Q: The target is a RanBP2-type domain-containing protein from Pseudoalteromonas: MTLVYTHENLTLVMNMEAALQSAGIKTYIKNQFSAGGRGEIPCFETWPELWVTSEFQLEQAKEIVANIMSQEQQPDWHCKNCDEQNGAAFDFCWQCDAAKPS

The starting design is a 77-residue minibinder: SKERFLEAAEDGAKHLEPEDKNVFGMFFKQAKLYSEDDPIALELMTKLYLIVTQNVPPSYLSEETARVLEEFRRENL

Folding the sequences together gives this model.
Amino acid sequence: MTLVYTHENLTLVMNMEAALQSAGIKTYIKNQFSAGGRGEIPCFETWPELWVTSEFQLEQAKEIVANIMSQEQQPDWHCKNCDEQNGAAFDFCWQCDAAKPS
Amino acid sequence: SKERFLEAAEDGAKHLEPEDKNVFGMFFKQAKLYSEDDPIALELMTKLYLIVTQNVPPSYLSEETARVLEEFRRENL
Repeated sequence: MTLVYTHENLTLVMNMEAALQSAGIKTYIKNQFSAGGRGEIPCFETWPELWVTSEFQLEQAKEIVANIMSQEQQPDWHCKNCDEQNGAAFDFCWQCDAAKPS
Repeated sequence: SKERFLEAAEDGAKHLEPEDKNVFGMFFKQAKLYSEDDPIALELMTKLYLIVTQNVPPSYLSEETARVLEEFRRENL
């Protein structure tokens, strides 16, 4: 098993997991229940961690992770169809499925 | 019970930041596709629960939403 992604926000780790699973890559999230919302500060080693279980899929997994991470550095966008605000890593509006404007 | 949970989770999700809301929406659509009996449905609902509860302060949730989410945690987690 190889660690490919970690973030303090479990939501981003889950999104990365979903992207890898869509590509047929077996994954595992460690510490998904340790990041509490009740004001406790998790230490560095208790951040949610995304692991790839197959060494044969590892290179593909790393490429997907790198691509998504680069998109996360882009600004949010507003959907022209429903005016919902969307994260830069998403190519379609979560509300109405309209494509991100180019 | 799936329907009650999804309604409560969606209500809580209206308080999410856009990045979190986008991920929530992806899993929410998937959760609607699987029957309550499918283990995948429980996995997806658990993801929805965690996104809302870790990112939305409890004081923002209606009394009913908070109750339904706590019931889910108690019964399944």

How does it sit?

A: Every structure and binding outcome here is computed, not measured. The binder's second helix lies against target T11, L12 and N15 and extends to target N86, F90, W94 and D97. Its third helix covers target L10, M14 and F33. Each substitution is made in the baseline, the best binder so far.

Q: Binder E19 rests on target L12, near the like charge of target E72. Would E to Q at position 19 be a step backward?

A: No, the prediction is more like standing still, so the baseline stays. Q19 sheds the charge but only grazes target N9 and L12.

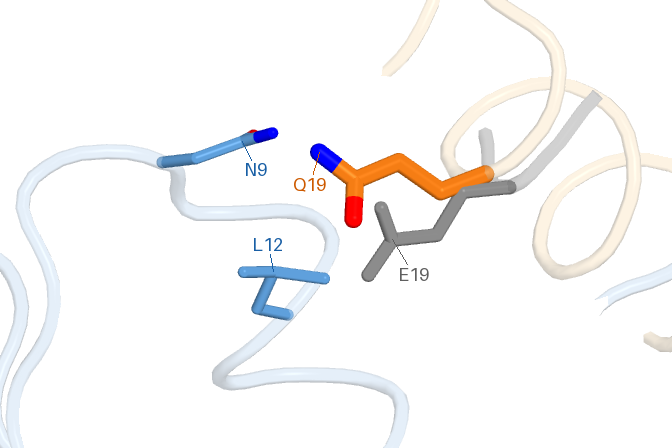
E to Q at position 19, with the old side chain gray, the new one orange, and target N9 and L12 blue. The close-ups each come from a single predicted structure, whose polar contacts are dashed; the text follows the consensus of the predictions, so the two can differ.

Q: Binder T53 has no lasting target contact. Which direction does binding move with T to V at position 53?

A: Nowhere; predicted binding stays flat, and T53 remains. Valine also makes no lasting contact, which may explain the indifference.

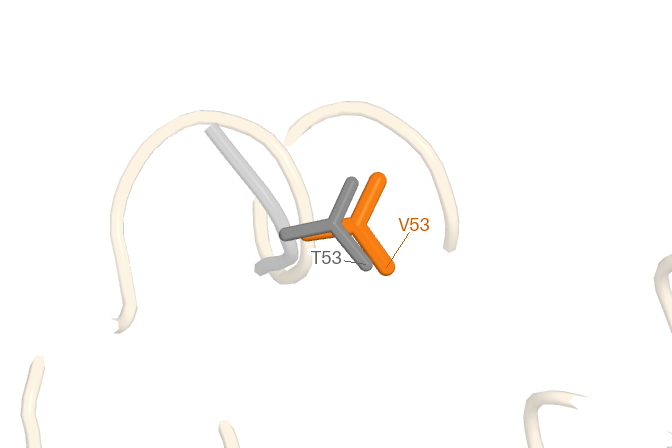
T to V at position 53, with no target residue near enough to draw.

Q: Binder G25 just brushes target W94. Give a verdict on G to R at position 25: tighter, looser or the same?

A: Far tighter, as modelled, and this design becomes the baseline. R25 lies against target W94, although binder D20 loses its hydrogen bond to target T11. Arginine's long, positively charged side chain probably suits an aromatic surface that glycine cannot cover.

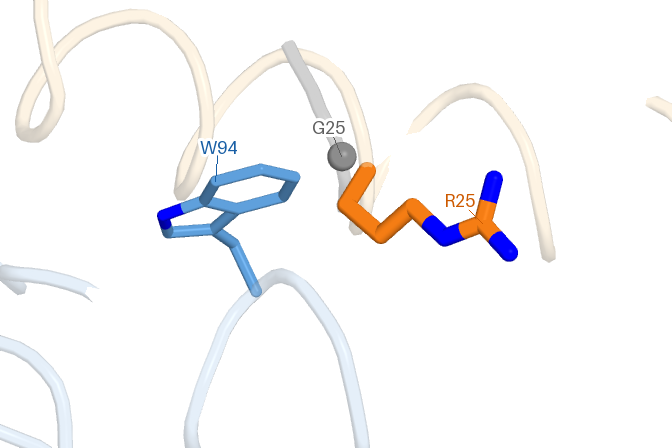
G to R at position 25, beside target W94.

Q: Binder E19 still touches target L12. What's the likely effect of E to R at position 19?

A: Likely no real change in computed binding, so the baseline holds. R19 touches the same leucine, suggesting that either charge is tolerated.

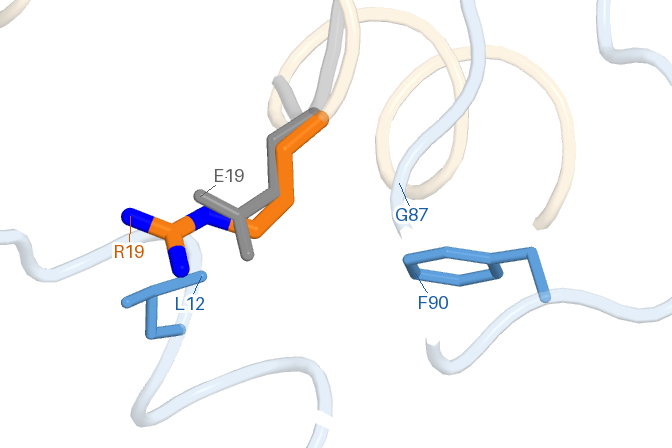
E to R at position 19, with target L12, G87 and F90.

Q: Binder L50 nestles among target L10, M14 and F33. How does L to D at position 50 stack up against the baseline?

A: Far behind it in predicted binding. The design finds no reliable placement, plausibly because burying a charge in this hydrophobic patch is costly.

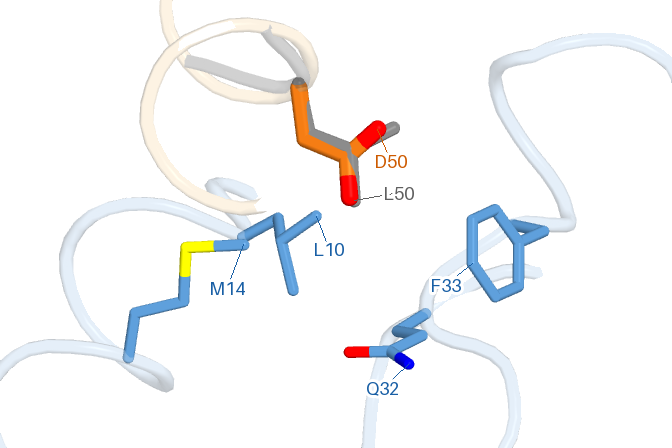
L to D at position 50, overlaid on the earlier design's pose, with target L10, M14, Q32 and F33.

Q: Binder K47 leans on target M14 and forms a salt bridge with target E17. Is K to W at position 47 a gain or a loss?

A: Seemingly a large loss in modelled binding. The binding arrangement becomes uncertain. Tryptophan cannot keep the charge pair, and its bulk may fit poorly.

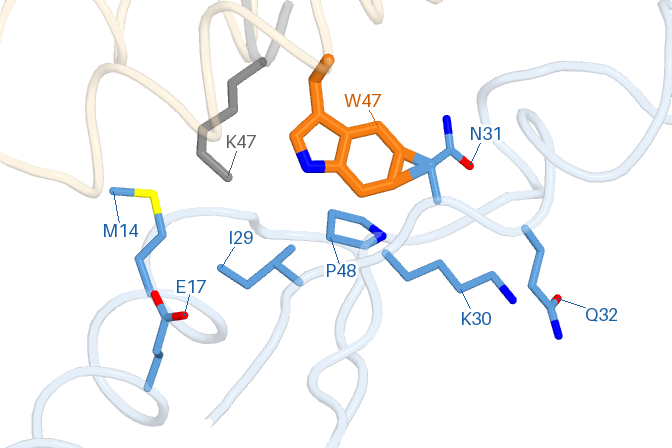
K to W at position 47, with target residues including M14 and E17.

Q: Binder K21 lies against target W94. Would K to Q at position 21 be a step backward?

A: Yes, predicted binding worsens sharply. Q21 makes no stable contact, and binder N22 loses its hydrogen bonds to target N86 and G87. Lysine's reach to the ring may steady its neighbour.

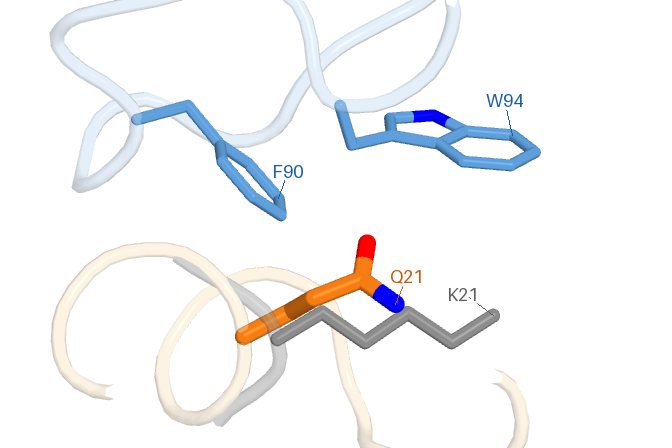
K to Q at position 21, with target F90 and W94.

Q: Binder E19 rests on target L12. With binder R25 now present, which way does binding move with E to Q at position 19?

A: Upward in the prediction, making this the new baseline. Q19 keeps the contact with target L12, so the contacts do not explain the gain. A substitution that is neutral in one background can help in another.

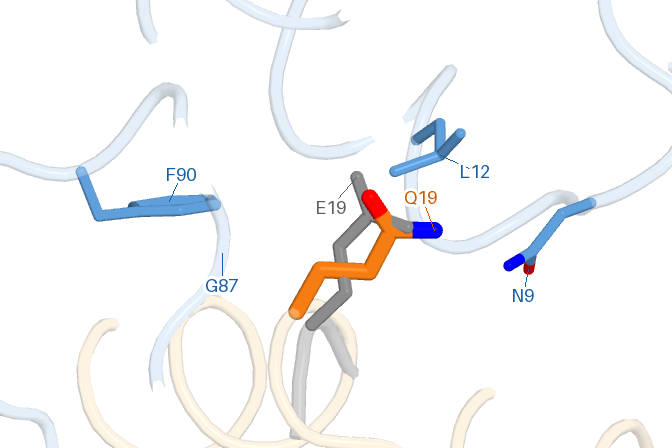
E to Q at position 19, with target N9, L12, G87 and F90.

Q: Binder M26 touches target A18. Is M to V at position 26 tighter, looser or the same?

A: Looser, as computed. V26 loses steady contact with the target, probably because the short, branched side chain lacks methionine's reach.

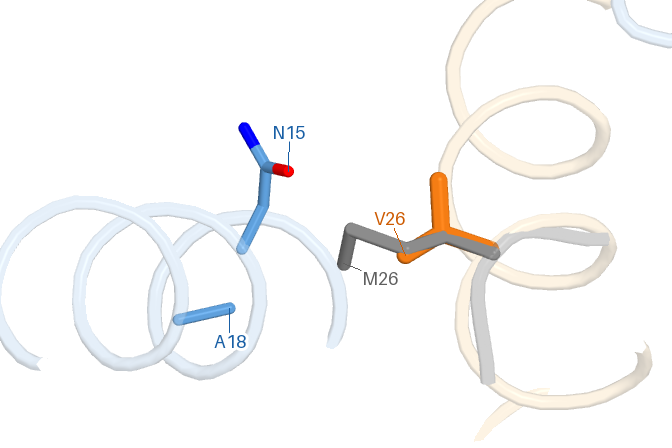
M to V at position 26, with target N15 and A18.

Q: Binder L77, at the chain's end, meets target F33. What's the likely effect of L to V at position 77?

A: No real change is expected, and L77 stays. Valine still meets that ring, so a smaller hydrophobic group seems sufficient.

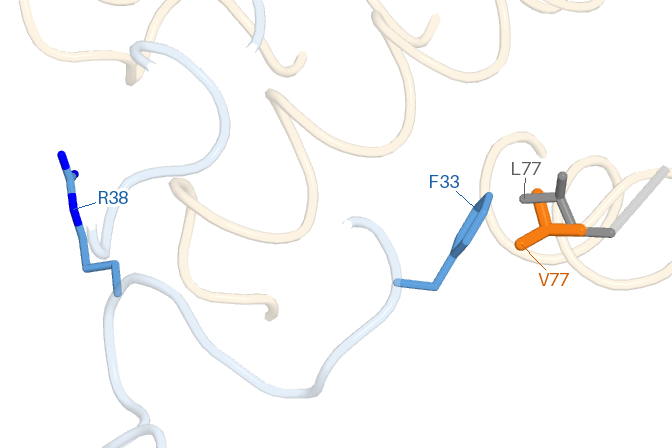
L to V at position 77, with target F33 and R38.

Q: Binder Q19 sits against target L12. How does Q to L at position 19 compare with the baseline?

A: Behind it in predicted binding. L19 touches target F90 as well as L12, but binder P18 parts from target N86. That loss may offset the added hydrophobic contact.

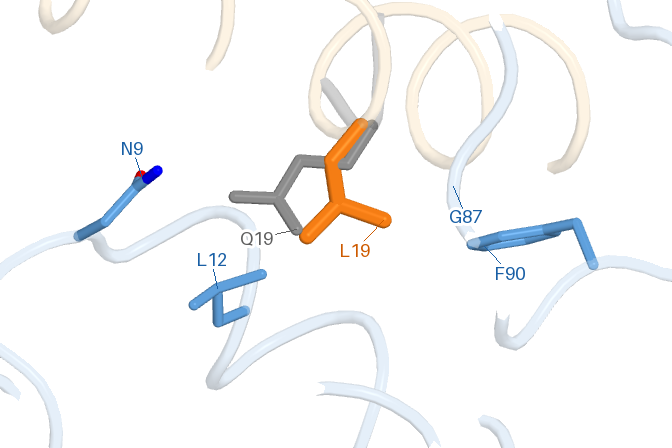
Q to L at position 19, with target N9, L12, G87 and F90.

Q: Binder N55 hydrogen-bonds to target T11. Is N to Y at position 55 a gain or a loss?

A: Seemingly a heavy loss, as modelled. Y55 spreads over target N9, L10 and T11 and bonds to the L10 backbone, but the original hydrogen bond goes, and binder Q54 leaves target L10. The large ring may disrupt a close polar fit.

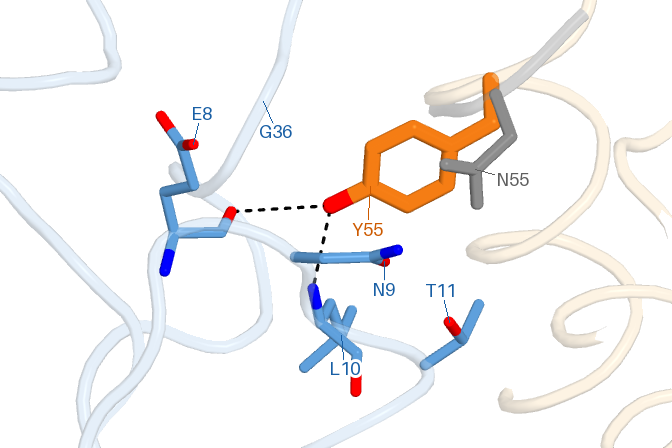
N to Y at position 55, with target residues including N9, L10 and T11.

Q: Binder K21 contacts target W94. Would K to A at position 21 set the binder back?

A: Yes, computed binding worsens greatly. A21 has no lasting contact, and binder N22 loses its hydrogen bond to target N86 while gaining one to target W94. As with glutamine, losing lysine's contact seems to unsettle the neighbours.

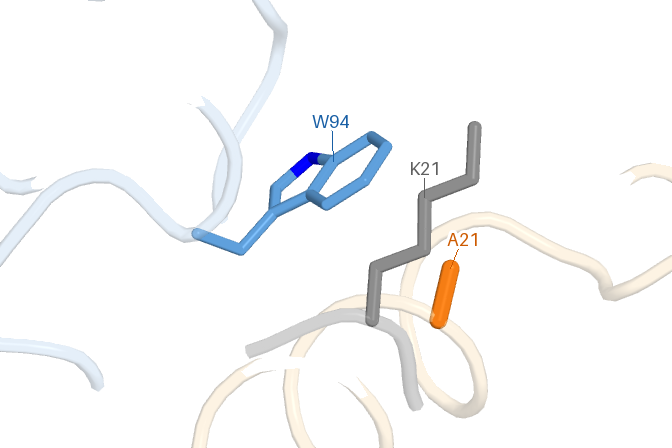
K to A at position 21, beside target W94.

Q: Binder P18 fits against target Q85 and N86. Where does binding go with P to D at position 18?

A: Steeply downward in the prediction. D18 hydrogen-bonds to target Q85 but sits near the negative target D76, and binder N22 loses its bonds to target N86 and G87. Charge repulsion may disturb this whole stretch.

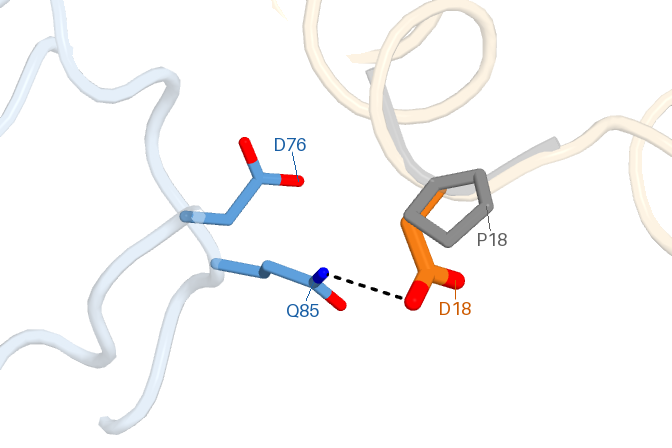
P to D at position 18, the old binder overlaid on the new pose, with target D76 and Q85.

Q: Binder K47 engages target M14 and E17. What's the verdict on K to V at position 47?

A: Much looser, as modelled. V47 still touches target M14 but forms no salt bridge, suggesting that hydrophobic contact alone is not enough.

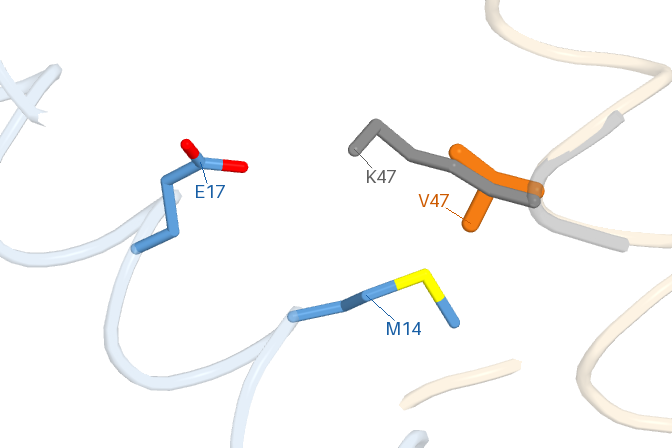
K to V at position 47, with target M14 and E17.

Q: Binder K29 forms a salt bridge with target D97. What's the likely effect of K to L at position 29?

A: A large loss in binding is expected. L29 finds no stable partner, the binder shifts, and its L50 leaves target M14. The charge pair probably helps hold the binder in register.

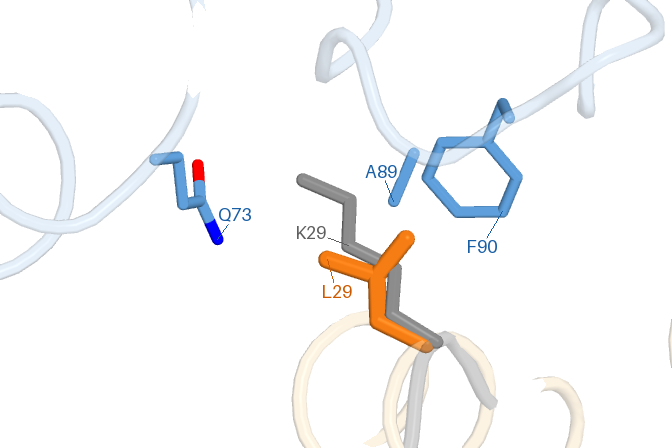
K to L at position 29, the old binder overlaid on the new pose, with target Q73, A89 and F90.

Q: Binder N22 tucks against target F90 and W94, hydrogen-bonding to target N86 and the G87 backbone. How does N to H at position 22 stack up?

A: Far behind the baseline in computed binding. H22 keeps the aromatic contacts but bonds to the backbone of target F92 instead. Its ring apparently cannot reproduce the amide's geometry.

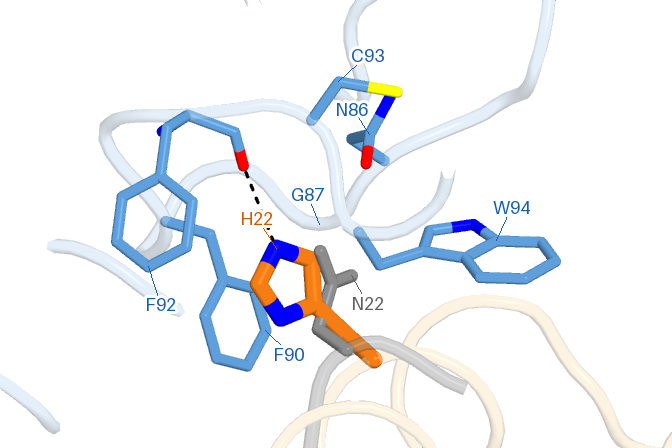
N to H at position 22, with target residues including N86, G87, F90, F92 and W94.

Q: Binder K47 touches target M14 and pairs with target E17. Is K to Q at position 47 a gain or a loss?

A: Seemingly a large loss in predicted binding. Q47 keeps the methionine contact without the salt bridge. Tryptophan, valine and glutamine all lack the positive charge, making that the likeliest shared cause.

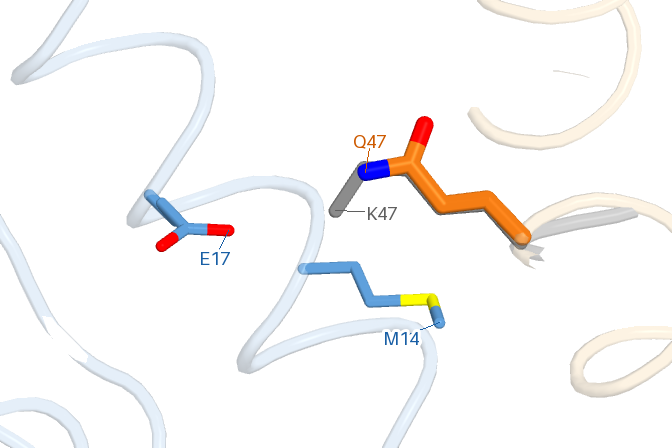
K to Q at position 47, with target M14 and E17.

Q: Which design is best overall?

A: The one carrying G to R at position 25 and E to Q at position 19: SKERFLEAAEDGAKHLEPQDKNVFRMFFKQAKLYSEDDPIALELMTKLYLIVTQNVPPSYLSEETARVLEEFRRENL

It is predicted to bind far better than the start, with a confidently modelled interface.

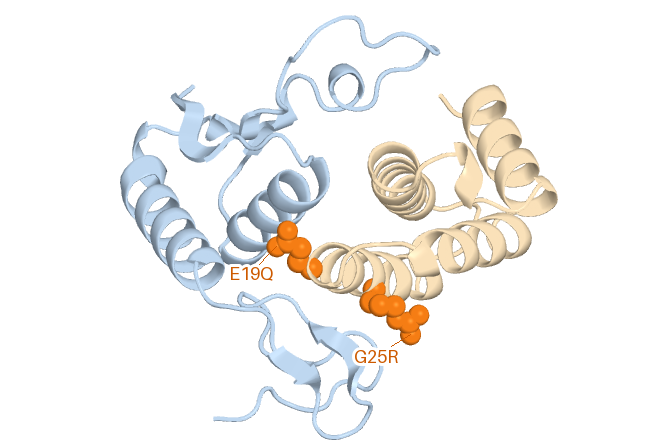
The final complex, target pale blue and binder pale orange, with the changed side chains, binder Q19 and R25, as orange spheres.

Q: What does this target want from a binder?

A: The predictions favor long, positive side chains at binder positions 21 and 25 against target W94, and lysines at 29 and 47 to pair with target D97 and E17. They favor compact amides at binder positions 22 and 55 for hydrogen bonds, and leucine at 50 for the target's L10, M14 and F33 patch. Binder P18 and M26 are worth keeping, glutamine does best at 19 once R25 is present, and positions 53 and 77 tolerate valine.

They disfavor acidic residues at binder positions 18 and 50, rings in place of those asparagines, and neutral replacements for those lysines. Extra contacts are no assurance of better predicted binding when existing ones are lost.